Interviewer: The target is a bacterial acyl-CoA thioesterase.

Target sequence: MLMAVHRFAYRIPLYETDMGQAVYHGNYFHFFELAREACLREIGFPYPRLVAQKLHLAIVEAHCCYRQSLTYNEEIEIISTILQIKSRSLKFRQQLVKSASGQLATDIHLTMVCINADGKPVALPPEFRAQLEAWQGQAELP

Starting minibinder: GLTLELRTPDGEIARDIESGRRYRIRLDGDVVVYAYWERRSRDDFDVYLRVTSPVYVDFFVRLR

In silico complex, binder last:
């Protein structure tokens, strides 16, 4: 079974690096977040619609596999997939590859829970879940 | 080492964590962040993070 994927292209700017050398590893979470927001926008449910409902996706588990460092001006691609959709949670896999070589630099698995303004877990909005499921189902048809 | 920064609505907490050791970092409201990282070489390492209940926390990881 083919998995639906989202591809996000990004070029590492100078400010993400230590004086033009390696990228600070903390910045990788920002790269992954940009990719997830682009993914949600492109499938038809941009993250600001969650925010407008006073909802957030909180990370409750992350497994980050770092394999190669990144440097200034490198072009990367982040490949995002949704591994699991539950009543109140999602699991993402995001793979960061270097565009020039195709080599994997970082592979991350994230579990996120939908929370309200009080920080309590709540169900994913039905429209949001429907959009995610529709996108995920598209992987069966080329 | 690795510095783990946790940013919450109530403030920021930073902890230096050693490779191969399990950490429990307590936040307000009886929330705990479990952290573990294992370094195999300079650029080859894993970081594992888990929060005992879903709260809004931003994670930043800085390798030294």

Designer: All structures and binding outcomes here are predictions from a modeled interface, not measurements.

Interviewer: What does D46->E + V61->I + L63->R do to the binder?

Designer: It is disfavored by the calculation. On binder strand 5, the longer E46 still hydrogen-bonds to target H63 but loses the salt bridge to target R67. On strand 6, I61 gives up a backbone hydrogen bond to target G26, and R63 lacks leucine's contact with target H25. Any of these losses could contribute.

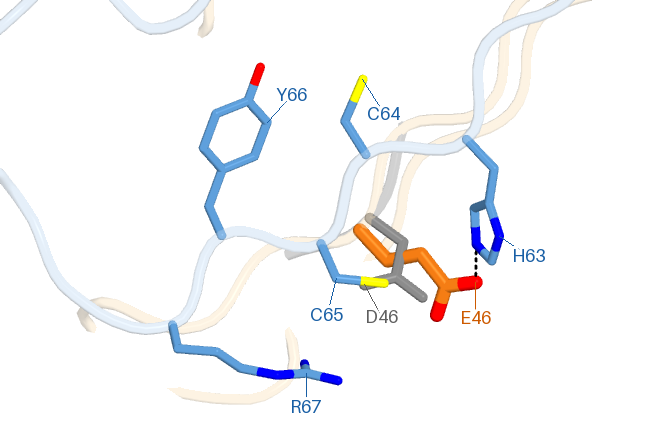
Binder D46->E near target H63, C65 and R67, with the old side chain gray, the new one orange and target residues blue. Only one of the repeated predictions is pictured each time, with dashes for its possible hydrogen bonds; the description keeps to bonds found in a majority of the models.

Interviewer: And D44->E + Y48->L + Y56->F?

Designer: The calculation strongly disfavors it. Position 44 loses its salt bridge to target R67. L48 still rests against target H63 but cannot make tyrosine's hydrogen bond to target E61. Loop residue 56 only grazes the target either way.

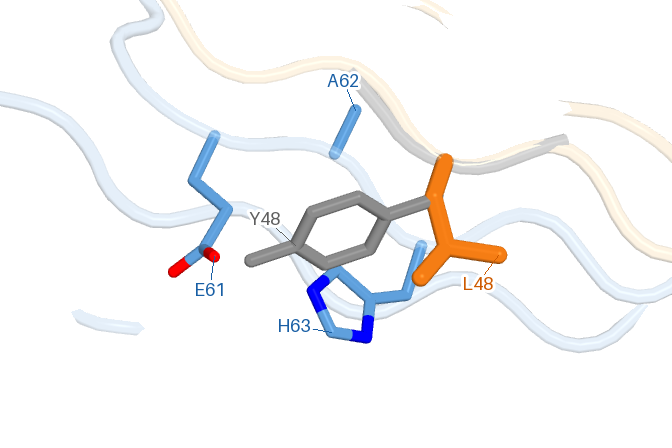
Binder Y48->L beside target E61, A62 and H63.

Interviewer: What about Y48->W alone?

Designer: The calculation is indifferent. Tryptophan leaves target E61 but hydrogen-bonds to target H63 while still lying against it, so one polar contact may stand in for the other. The parent sequence stays.

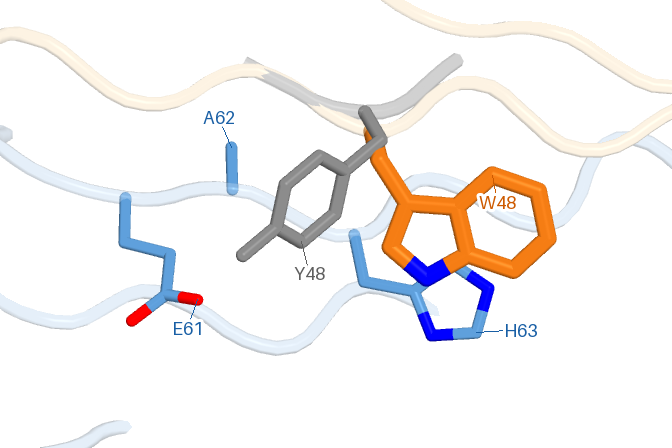
Binder Y48->W beside target E61, A62 and H63.

Interviewer: How does D46->F + Y48->M + R50->Q fare?

Designer: This mutant is strongly disfavored. It removes strand 5 side chains that make polar contacts with target E61, H63 and R67, but the model cannot place the binder reliably, so there are no new contacts to interpret.

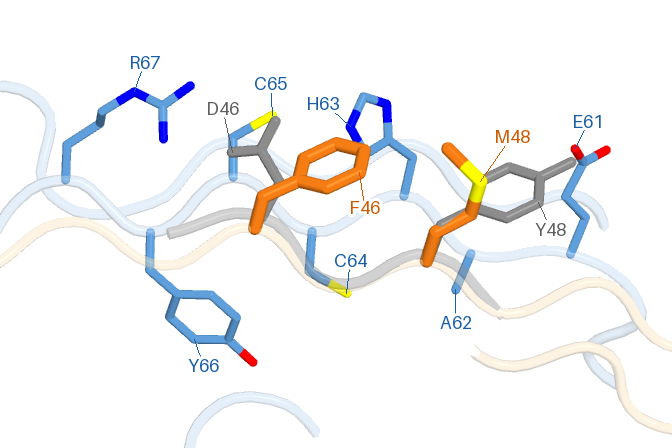
Binder D46->F + Y48->M, laid onto the parent's pose, along target E61 through R67.

Interviewer: What happens with D44->E by itself?

Designer: It too is strongly disfavored by the calculation. Glutamate keeps the charge and touches target R67, yet the salt bridge disappears. The extra methylene probably misplaces the carboxylate. This substitution could suffice to explain the earlier triple containing it.

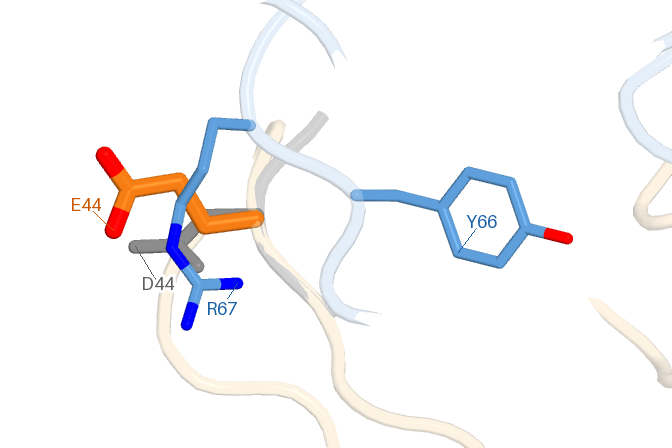
Binder D44->E near target Y66 and R67.

Interviewer: And D46->P?

Designer: Strongly disfavored, with no dependable placement on the target. In the parent sequence, strand 5 pairs backbone to backbone with target V60, A62, C64 and Y66. Proline plausibly distorts that strand, besides removing aspartate's polar contacts.

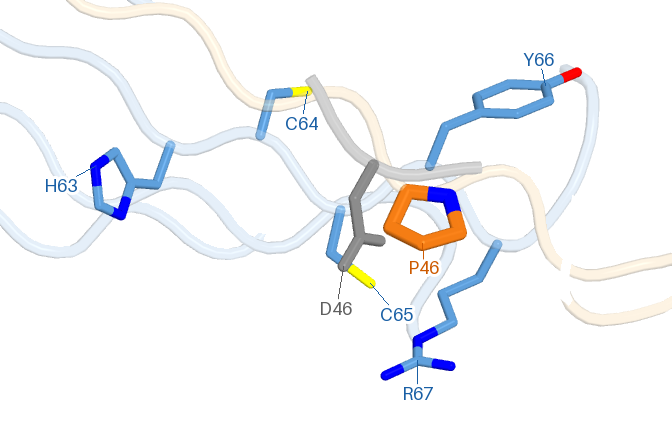
Binder D46->P beside target H63 through R67.

Interviewer: What comes of D46->E + V47->I + V51->I?

Designer: The calculation disfavors it heavily. Both isoleucines preserve the strand pairing, but I51 loses valine's packing against target V60, and E46 again lacks the bridge to target R67. Binder F59 and F60 also lose contact with target helix residues F29 and H30. No single substitution can be blamed.

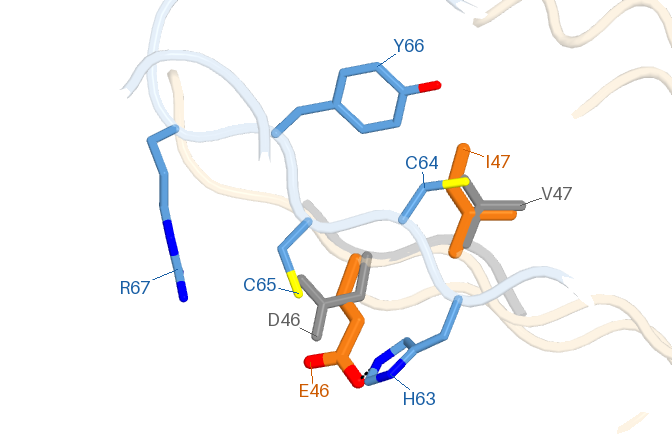
Binder D46->E + V47->I beside target H63 through R67.

Interviewer: How about V51->W?

Designer: It is neither favored nor disfavored. Tryptophan keeps the contacts with target V60 and reaches target I59, while binder F59 loses touch with that same residue. Gain and loss may cancel, and the parent sequence is unchanged.

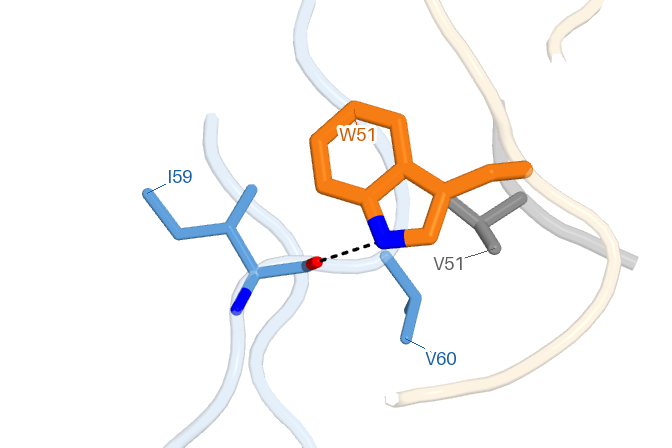
Binder V51->W near target I59 and V60.

Interviewer: And D46->I + F60->L + V61->I?

Designer: That combination is strongly disfavored. The original residues engage target H63, C65 and R67 from strand 5, and target G26 and H30 from strand 6. The mutant's position is too uncertain to say which change matters.

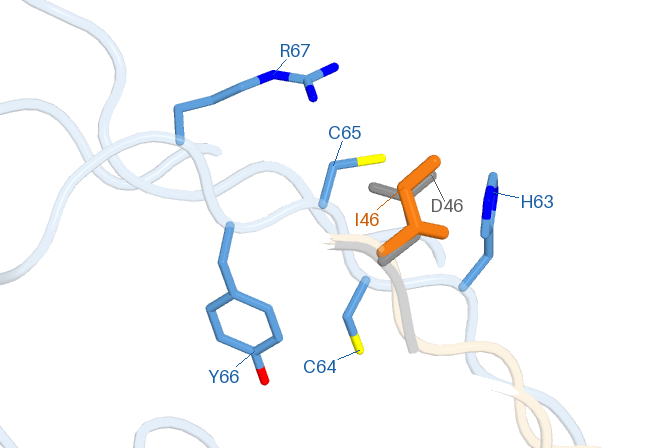
Binder D46->I beside target H63 through R67.

Interviewer: What about Y48->T + V51->F + S53->R?

Designer: This one is favored by the calculation and becomes the parent sequence. Threonine, well suited to strands, trades the hydrogen bond to target E61 for one to target H63. F51 keeps target V60 and adds nonpolar contact with target I59, which R53 just brushes where serine had no lasting contact. Binder V55 also gains a backbone hydrogen bond to target I59. Extending the pairing may be the benefit, but the credit cannot be divided.

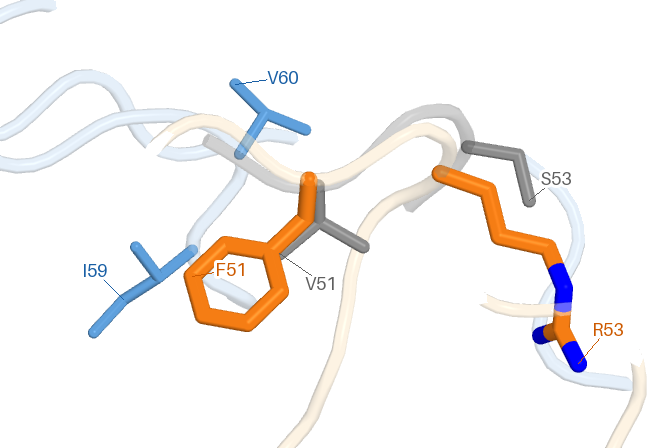
Binder V51->F + S53->R near target I59 and V60.

Interviewer: What does F59->I on the binder do?

Designer: The calculation favors it, and it joins the parent sequence. On strand 6, phenylalanine touches target F29, A62 and C64, whereas isoleucine keeps only F29. Fewer contacts do not explain a gain, though a smaller side chain may fit more easily between the target's helix and strand.

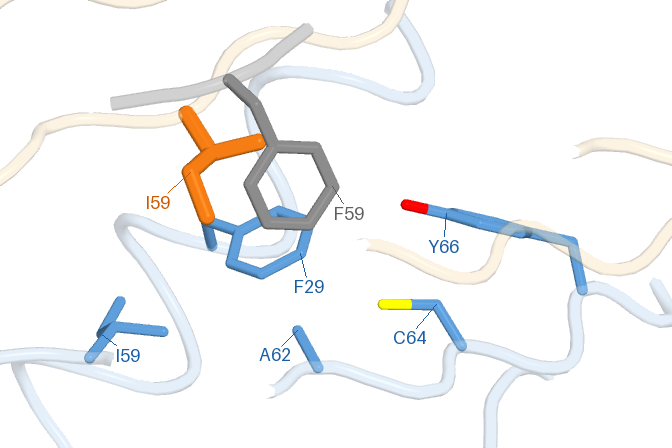
Binder F59->I among target F29, I59, A62, C64 and Y66.

Interviewer: And P9->A?

Designer: The calculation sees little difference, so it is not kept. Neither residue at this loop position holds any lasting contact with the target.

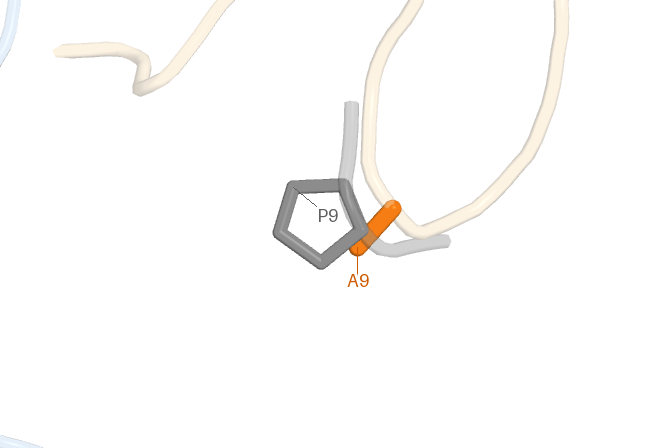
Binder P9->A, with no target residue near enough to draw.

Interviewer: How does D46->S + P54->V + R62->F come out?

Designer: Strongly disfavored. S46 loses the bridge to target R67, and F62 loses a glancing contact with target Y24. In the loop, V54 keeps target V113 and I115 but exchanges A58 and P121 for V60. Binder V55's backbone bond disappears, as does the parent's salt bridge from binder R50 to target E61. Proline's rigidity may be what organizes this loop, though three changes are mixed here.

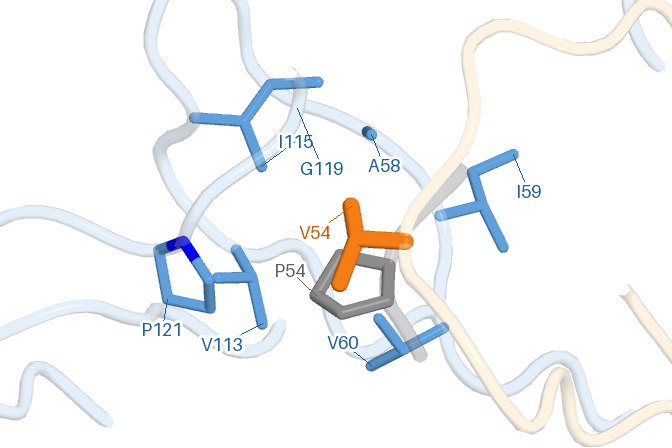
Binder P54->V near target A58, V60, V113, I115 and P121.

Interviewer: What of P9->A + D10->E + V61->I?

Designer: It comes out about level, and the parent sequence stays. Loop positions 9 and 10 remain off the interface. I61 adds a backbone bond to target H25 and contact with target Y66, but binder V47 loses Y66, perhaps an even exchange.

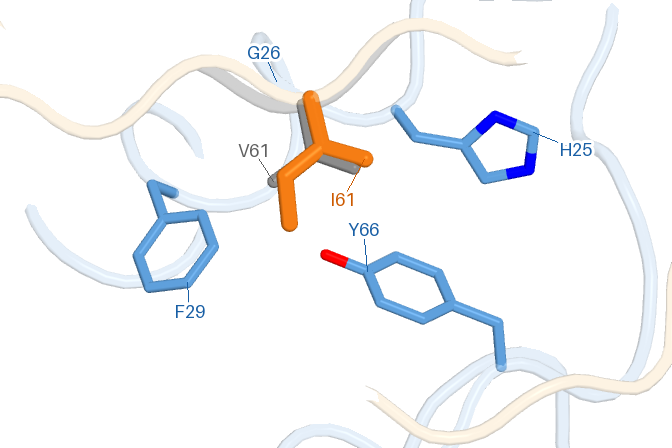
Binder V61->I among target H25, G26, F29 and Y66.

Interviewer: And D28->T + D46->S + V61->I?

Designer: The calculation again has no preference, so nothing carries forward. Position 28, on strand 3, stays off the interface, and I61 makes the same exchange. S46 still touches target C65 without bridging to target R67. That bridge seems dispensable in this setting, which shifts suspicion in the earlier serine mutant toward P54->V or R62->F.

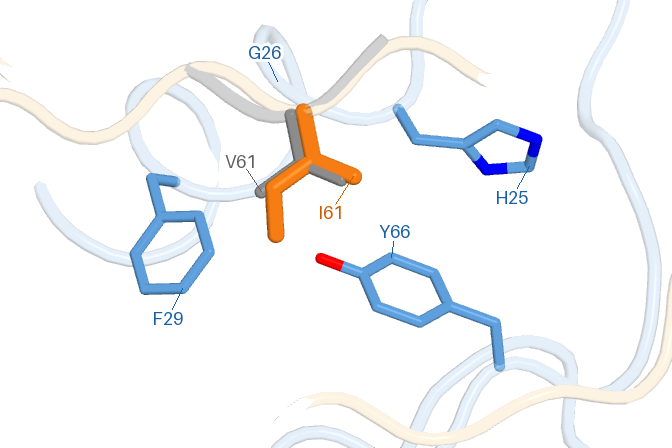
Binder V61->I near target H25, G26, F29 and Y66.

Interviewer: What happens with F51->L + D58->E + F60->Y?

Designer: It is disfavored by the calculation. L51 holds target V60 but loses target I59, as do binder V55 and V57. The ring at position 60 moves from target H30 to G26. Position 58 no longer sits near the like-charged target E33, but any relief is apparently outweighed.

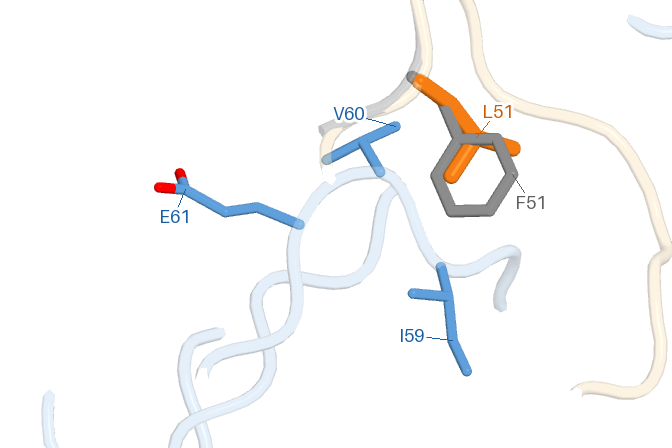
Binder F51->L beside target I59, V60 and E61.

Interviewer: And P54->E?

Designer: The calculation strongly disfavors it. Glutamate shifts from target A58 to V60 and sets a charge against the nonpolar target V113, I115 and P121. Binder V55 and V57 lose target I59, and binder R50 loses its salt bridge. The valine mutant shares the V55 and R50 losses, so proline's shape probably matters as well as its lack of charge.

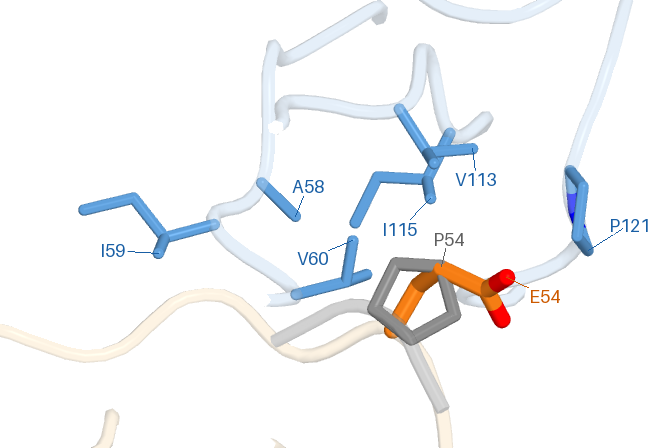
Binder P54->E near target A58, V60, V113, I115 and P121.

Interviewer: Which design is best overall?

Designer: The one carrying Y48->T + V51->F + S53->R + F59->I. It is strongly favored over the start, and its interface is confidently predicted.

Final sequence: GLTLELRTPDGEIARDIESGRRYRIRLDGDVVVYAYWERRSRDDFDVTLRFTRPVYVDIFVRLR

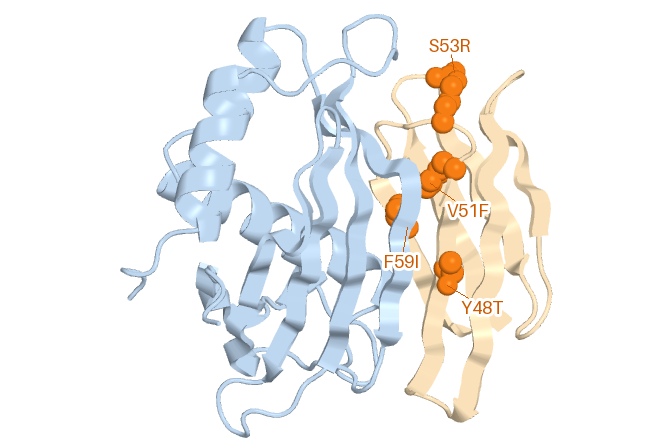
The final complex, with the target pale blue, the binder pale orange and side chains that differ from the start as orange spheres.

Interviewer: What does this target want from a binder?

Designer: The predictions favor backbone pairing along target I59 to Y66, supplied by binder F45, V47, L49, F51 and V55. At one end they favor aspartate at binder position 44, facing target R67. Midway, position 48 appears suited to a hydrogen-bonding side chain, such as threonine facing target H63. At the other end, the favored design sets an aromatic ring at 51 against target I59 and V60, and proline at 54 against the nonpolar patch around target I115. Toward the target helix, isoleucine is preferred to phenylalanine at binder position 59, with hydrophobic residues retained at 60, 61 and 63.

The predictions argue against glutamate at binder positions 44 or 54 and proline at 46. Glutamate or large hydrophobic residues at 46, and leucine at 51, also appear only in disfavored mutants, though always alongside other substitutions.